Target, a bacterial YdhG-like domain-containing protein: MNEIDKYIQSFPDEIQEILYKIRGMVKELAPGAEEKMAYGMPGYKTNKRPLIYFAAYKNHIGLYATPEAHDEFKEELSGYKQGKGSVQFPLKCPIPYDLIERIIKFKIEVNKLK

Starting design, a helical minibinder of 74 residues: SPKEESIALEELAIMAFMLRDLAMNKGDPNHIRSLYEEAMKLVRQYTSPQAKSIEARLEEAFALHLKLQAEANQ

The binder's first helix lies across a target surface formed by Tyr39, Met41, Pro50, Tyr53, Tyr57 and Tyr64. Binder Glu10 forms salt bridges with target Arg49 and Lys114, and binder Glu11 with target Lys45. From the second helix, binder His31, Leu35 and Glu38 meet target Tyr39.

All structures and binding outcomes here are computed, and none is measured. Each trial is compared with the reference, the best design up to that point.

## Trial 1: positions 7 and 17

Binder isoleucine 7 to tryptophan and phenylalanine 17 to asparagine replace residues touching target Arg49 and target Pro67, Lys84 and Gly85, respectively. Predicted affinity decreases. The tryptophan adds target Lys48, while the asparagine trades its packing for a hydrogen bond to the target Lys84 backbone. Binder Ser6 also loses its bond to target Arg49, which may contribute.

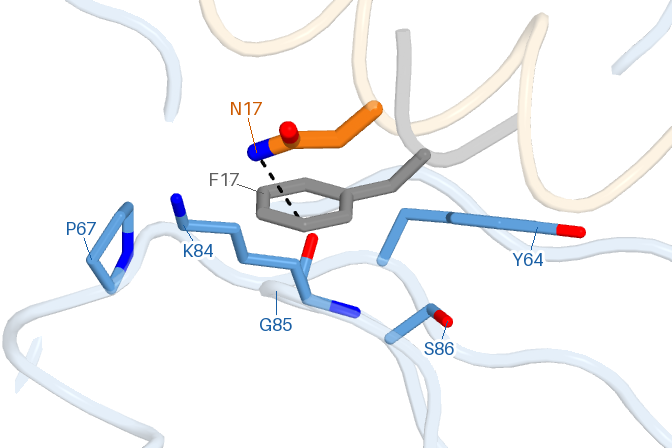
Phenylalanine 17 to asparagine near target Pro67, Lys84 and Gly85, with the old side chain gray, the new one orange and target residues blue. The close-ups each come from a single predicted structure, whose polar contacts are dashed; the text goes by what most predictions agree on, which may be fewer bonds.

## Trial 2: positions 21 and 38

Aspartate 21 to serine replaces a hydrogen-bond partner of target Tyr64, and glutamate 38 to asparagine a residue resting on target Tyr39. The pair is computed to be unfavorable. The serine bonds to target Tyr57 instead, and the asparagine makes no lasting contact. A lost hydrogen bond between binder Glu11 and target Tyr53 may be part of the cost.

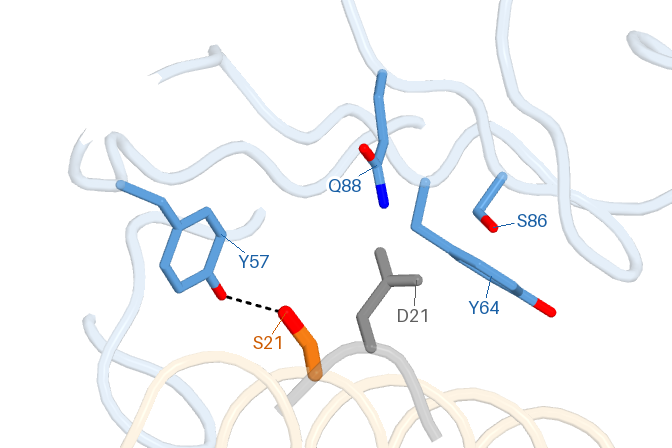
Aspartate 21 to serine beside target Tyr57 and Tyr64.

## Trial 3: positions 6 and 25

The replacements are serine 6 to methionine and asparagine 25 to glutamine. The serine hydrogen-bonds to target Arg49, and the asparagine grazes target His60 and Gln88. Predicted affinity is lower. The glutamine bonds to His60, but perhaps cannot make up for the methionine's loss of contact.

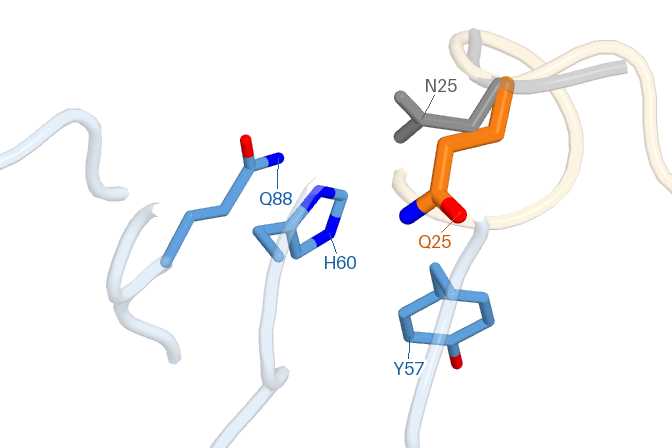
Asparagine 25 to glutamine near target His60 and Gln88.

## Trial 4: positions 21 and 24

Aspartate 21 to serine, again replacing a partner of target Tyr64, comes with methionine 24 to glutamate, at a position without steady contact. Predicted affinity increases greatly, and this variant becomes the reference. The binder shifts, the serine rests on target Tyr57, and the glutamate gains a salt bridge to target Lys81 and a hydrogen bond to target Gln88. These polar links plausibly help, although neither replacement is tested alone.

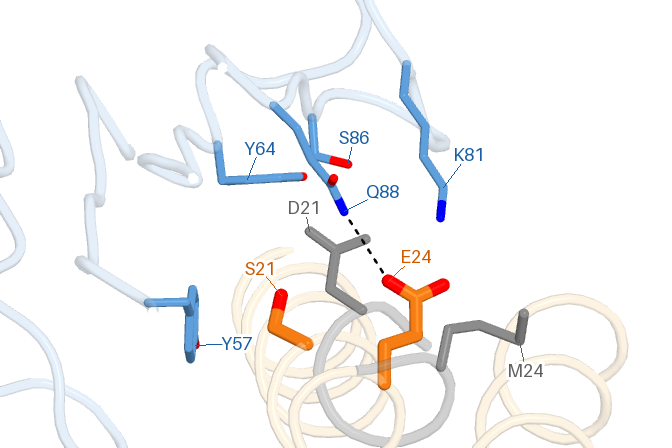
Aspartate 21 to serine and methionine 24 to glutamate, with target Tyr57, Lys81 and Gln88.

## Trial 5: positions 6 and 24

Serine 6 to lysine alters a position now out of contact, while glutamate 24 to histidine replaces the partner of target Lys81 and Gln88. The combination is predicted to be highly damaging. The histidine keeps neither link, and the lysine puts positive charge beside target Arg49. Lost attraction and added repulsion probably both matter.

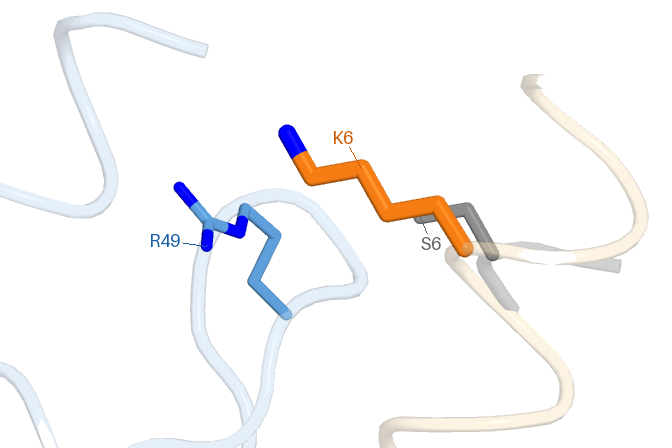
Serine 6 to lysine beside target Arg49.

## Trial 6: positions 15 and 35

Methionine 15 to glycine and leucine 35 to threonine change residues that lie against target Tyr39. Predicted affinity is much lower. The threonine still meets the ring, but the glycine hardly reaches it, and binder Glu11 loses its hydrogen bond to it. Thinner hydrophobic cover is a likely cause, and glycine may also destabilize the helix.

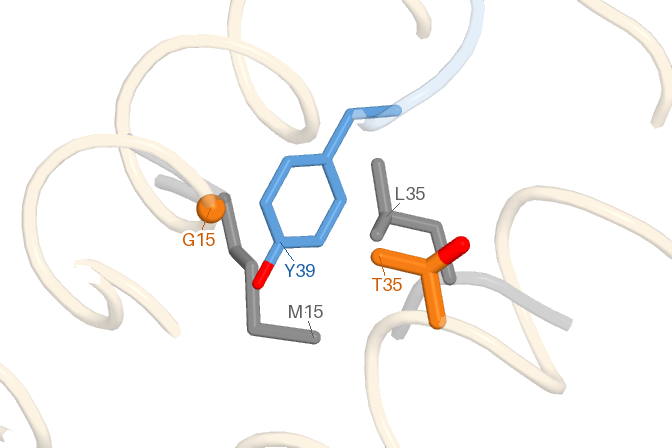
Methionine 15 to glycine and leucine 35 to threonine around target Tyr39.

## Trial 7: positions 21 and 57

Serine 21 to glutamate and arginine 57 to proline replace binder residues touching target Tyr57 and Lys84, respectively. The result is computed to be strongly unfavorable. The glutamate hydrogen-bonds to target His60, Tyr64 and Gln88, but the binder shifts and its Ile14 leaves target Tyr39 and Tyr64. The proline has no stable contact and may distort the third helix, so either replacement could be responsible.

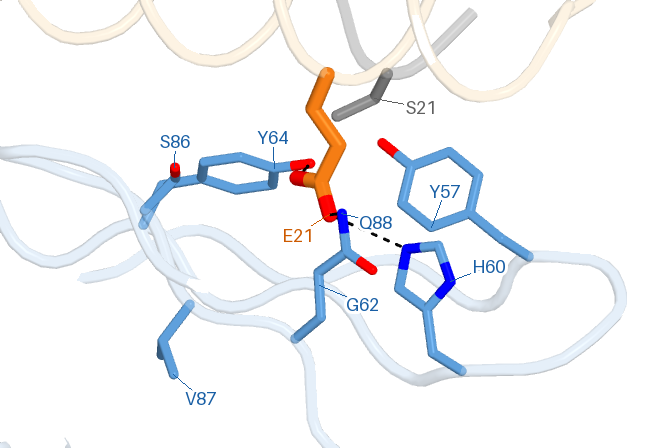
Serine 21 to glutamate among target His60, Tyr64 and Gln88.

## Trial 8: positions 18 and 38

This trial combines methionine 18 to tyrosine with glutamate 38 to leucine. The methionine sits against target Tyr39, Gly40 and Met41, while the glutamate only brushes Tyr39. The pair is predicted to be advantageous and enters the reference. The tyrosine contacts target Tyr39, Met41 and Tyr64 and hydrogen-bonds to the Gly40 backbone, whereas the leucine makes no steady contact. A ring with a polar tip seems to suit this aromatic patch, though leucine may also help by favoring a helix.

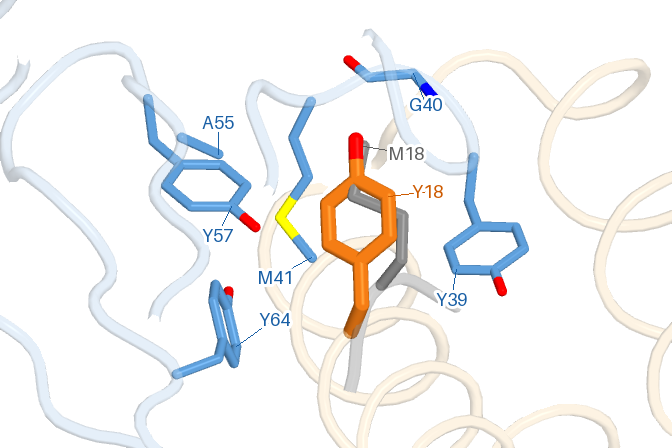
Methionine 18 to tyrosine among target Tyr39, Gly40, Met41 and Tyr64.

## Trial 9: positions 14 and 22

Isoleucine 14 to leucine alters a residue seated on target Pro50 and Tyr53, and leucine 22 to histidine one that skims target Tyr57. Predicted affinity decreases sharply. The new leucine touches target Tyr39, Tyr53 and Tyr64 but leaves Pro50, and the histidine scarcely reaches Tyr39. Binder Phe17 also leaves target Pro67, Lys84 and Gly85, suggesting that altered branching at position 14 may disturb neighboring packing.

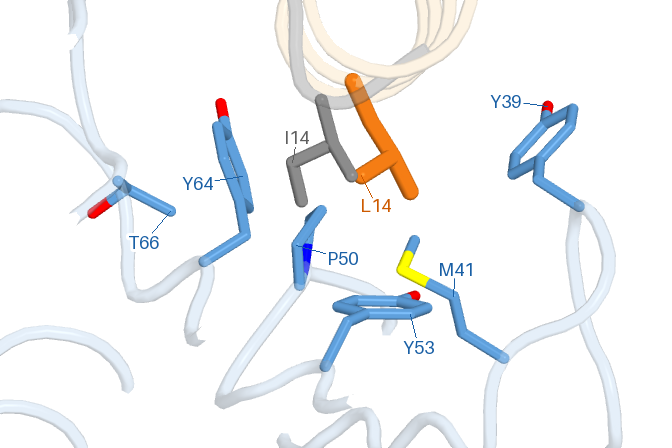
Isoleucine 14 to leucine near target Pro50, Tyr53 and Tyr64.

## Trial 10: positions 10 and 11

The replacements are glutamate 10 to methionine and glutamate 11 to valine. The first glutamate pairs with target Arg49 and Lys114, while the second pairs with target Lys45 and hydrogen-bonds to target Tyr39. The change is predicted to be severely damaging. The binder cannot be placed reliably, so its new contacts are unknown. Removing both acids opposite a basic patch is the probable cause.

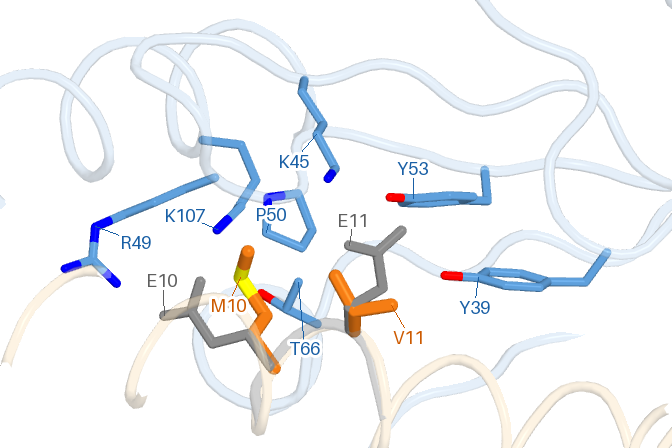
Glutamate 10 to methionine and glutamate 11 to valine, laid onto the reference's pose near target Tyr39, Lys45 and Arg49.

## Trial 11: positions 6 and 31

Serine 6 to glutamate and histidine 31 to phenylalanine replace hydrogen-bond partners of target Arg49 and the target Tyr39 backbone, respectively. Predicted affinity is far lower. The glutamate forms a salt bridge with Arg49, but binder Glu10 loses its bridge to target Lys114. The phenylalanine only grazes Tyr39, and its inability to keep the backbone bond may explain part of the decline.

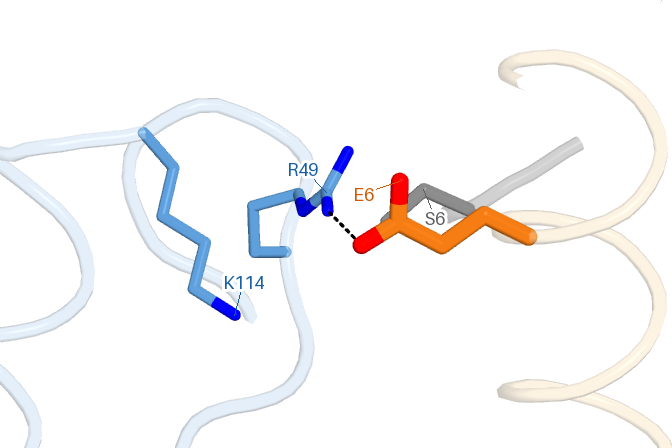
Serine 6 to glutamate near target Arg49 and Lys114.

## Trial 12: positions 3 and 14

Lysine 3 to histidine changes a residue at the fringe of target Arg49 and Lys114, and isoleucine 14 to valine one on target Pro50 and Tyr53. The pair is computed to be unfavorable. The histidine hydrogen-bonds to Arg49, while the valine keeps only Tyr53. The shorter side chain probably fills this space less well.

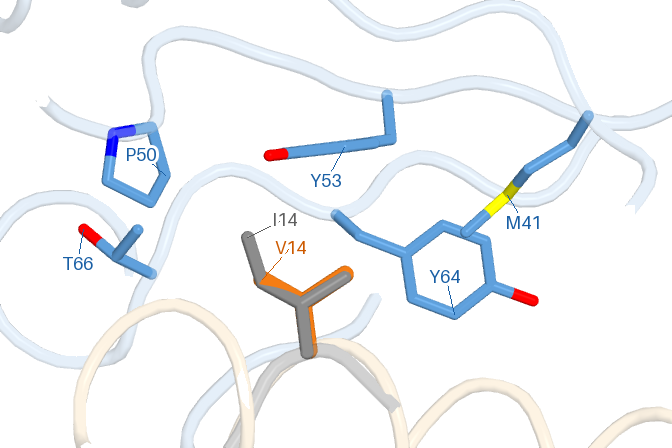
Isoleucine 14 to valine beside target Pro50 and Tyr53.

## Trial 13: positions 7 and 24

Isoleucine 7 to leucine accompanies glutamate 24 to aspartate. The isoleucine lies along target Lys48 and Arg49, and the glutamate now touches target Lys81 and Gln88 only lightly. Predicted affinity decreases steeply. The leucine retains only Arg49, the aspartate is out of contact, and binder Phe17 moves off target Pro67, Lys84 and Gly85. Shape and reach may therefore matter even when chemical character is conserved.

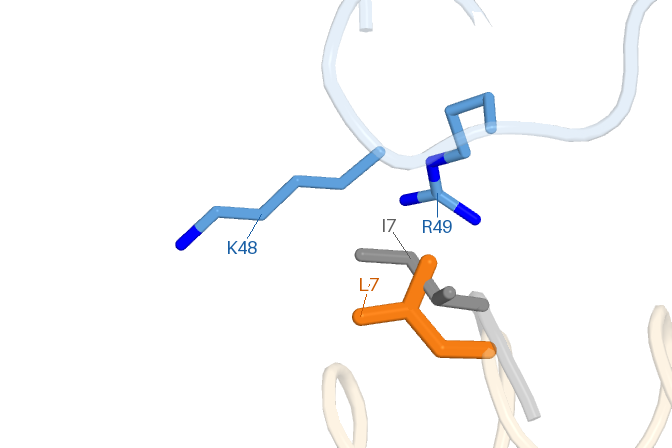
Isoleucine 7 to leucine beside target Lys48 and Arg49.

## Trial 14: positions 7 and 21

This trial pairs isoleucine 7 to glutamate with serine 21 to phenylalanine. The isoleucine contacts target Lys48 and Arg49, while the serine sits against target Tyr57 and Tyr64 and hydrogen-bonds to the latter. The pair is predicted to be very damaging. No dependable binding arrangement emerges, so crowding by the large ring at position 21 remains a conjecture.

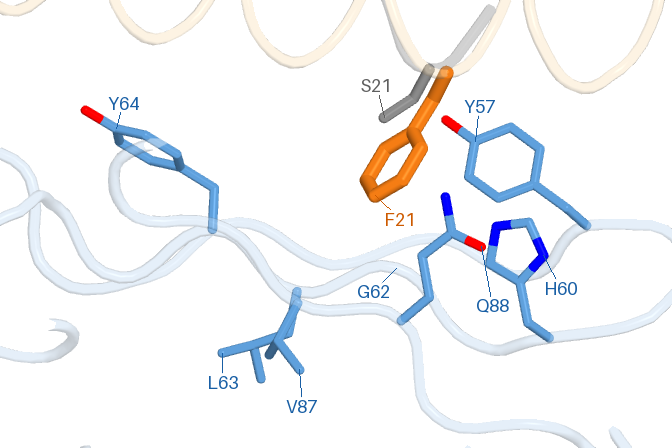
Serine 21 to phenylalanine near target Tyr57, His60 and Tyr64.

## Trial 15: positions 14 and 31

Isoleucine 14 to valine and histidine 31 to phenylalanine now come together, altering the contact with target Pro50 and Tyr53 and the partner of the target Tyr39 backbone. The result is computed to be highly unfavorable. The valine touches target Tyr39, Pro50, Tyr53 and Tyr64, but the phenylalanine disengages. Both variants carrying this phenylalanine fall far behind, which suggests that the histidine's backbone bond matters.

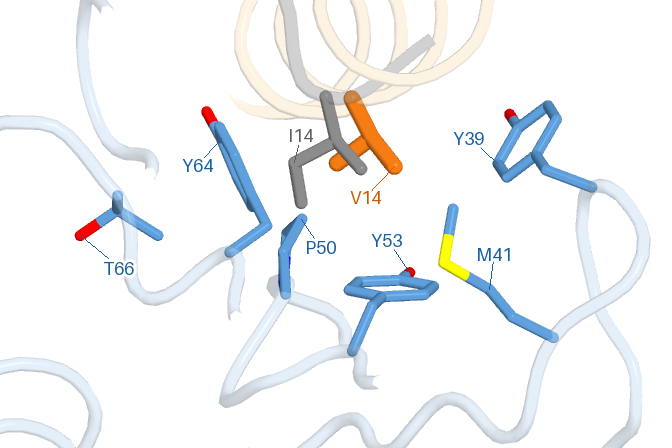
Isoleucine 14 to valine among target Tyr39, Pro50, Tyr53 and Tyr64.

## Trial 16: positions 18 and 25

Tyrosine 18 to phenylalanine changes the ring bonded to the target Gly40 backbone, and asparagine 25 to threonine a residue on target Tyr57. Predicted affinity is much lower. The threonine keeps its contact, and the phenylalanine meets target Tyr39, Gly40 and Met41 but loses the bond and the contact with target Tyr64. The hydroxyl may help seat the ring, although threonine's poorer fit to a helix could also count.

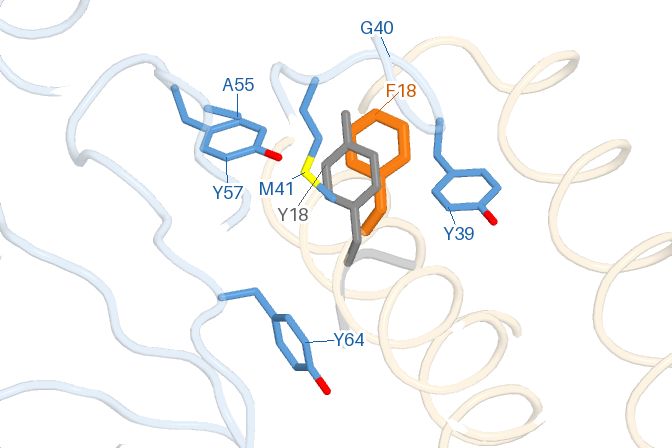
Tyrosine 18 to phenylalanine near target Gly40, Met41 and Tyr64.

## Trial 17: positions 13 and 17

The replacements are alanine 13 to glutamate and phenylalanine 17 to alanine. The original alanine has no steady contact, whereas the phenylalanine covers target Tyr64, Pro67, Lys84 and Gly85. Predicted affinity is higher, and both replacements join the reference. The glutamate takes over Pro67 and the new alanine keeps Tyr64 and Gly85, though binder Tyr18 loses its bond to target Gly40. The large ring appears dispensable here, but the contacts do not clearly explain the gain.

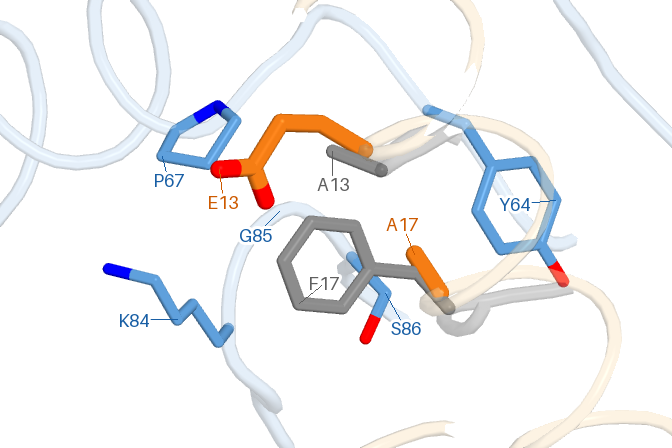
Alanine 13 to glutamate and phenylalanine 17 to alanine, with target Tyr64, Pro67 and Gly85.

## Trial 18: positions 13 and 21

Glutamate 13 to glutamine changes the residue on target Pro67, and serine 21 to tyrosine the one against target Tyr57 and Tyr64. The pair is predicted to be damaging. The glutamine keeps Pro67, while the tyrosine contacts target Tyr57, His60 and Gln88 and bonds to His60 in place of Tyr64. Binder Asn25 loses target Tyr57, possibly displaced by the added bulk.

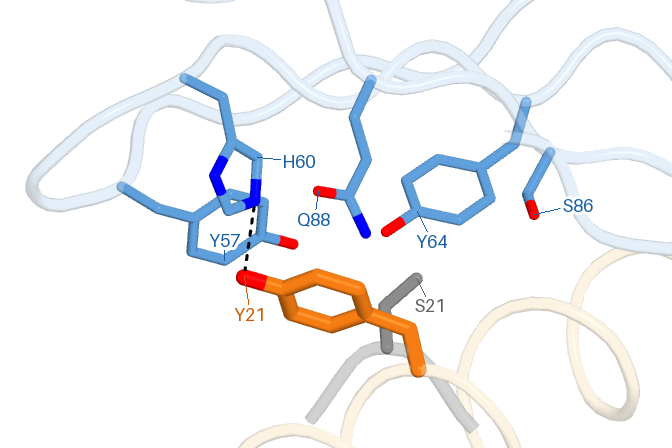
Serine 21 to tyrosine among target Tyr57, His60, Tyr64 and Gln88.

## The best design

The variant from trial 17 ranks highest, with a predicted affinity far above that of the start. It carries alanine 13 to glutamate, phenylalanine 17 to alanine, methionine 18 to tyrosine, aspartate 21 to serine, methionine 24 to glutamate and glutamate 38 to leucine. Its interface is predicted with confidence.

Final sequence: SPKEESIALEELEIMAAYLRSLAENKGDPNHIRSLYELAMKLVRQYTSPQAKSIEARLEEAFALHLKLQAEANQ

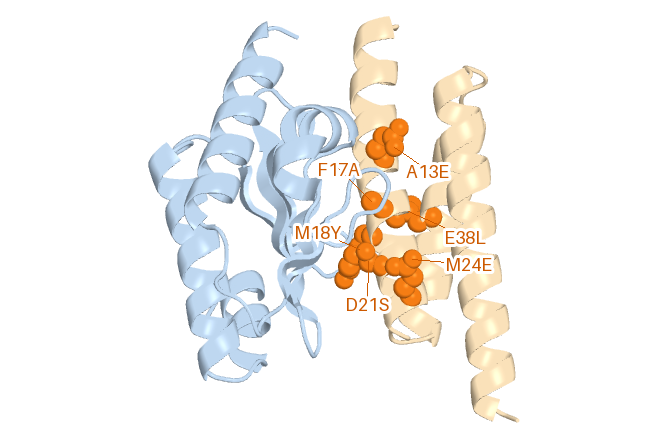
The final complex, with the target pale blue, the binder pale orange and side chains that differ from the start as orange spheres.

## What the target wants from a binder

Because every trial changes two positions, preferences at single positions are inferences. The predictions favor glutamates at binder positions 10 and 11, facing target Lys45, Arg49 and Lys114, with binder Ser6 and Ile7 alongside. At the center they favor isoleucine at 14, on target Pro50 and Tyr53, and tyrosine at 18, among target Tyr39, Met41 and Tyr64. Target Tyr39 is best served by hydrophobic cover from binder Met15, Leu35 and, in the final design, Leu38, with binder His31 bonding to its backbone.

Toward the edges, the predictions favor glutamate at 13 together with alanine at 17, and a small serine at 21 together with glutamate at 24, although that glutamate's salt bridge does not persist in the final design. They disfavor removing the acids at 10 and 11, placing lysine at 6 beside target Arg49, substituting leucine or valine at 14, adding bulk at 21, and using phenylalanine at 18 or 31. Glycine and proline within the helices also accompany large predicted losses, and a new hydrogen bond or salt bridge often fails to raise predicted affinity when established contacts are lost with it.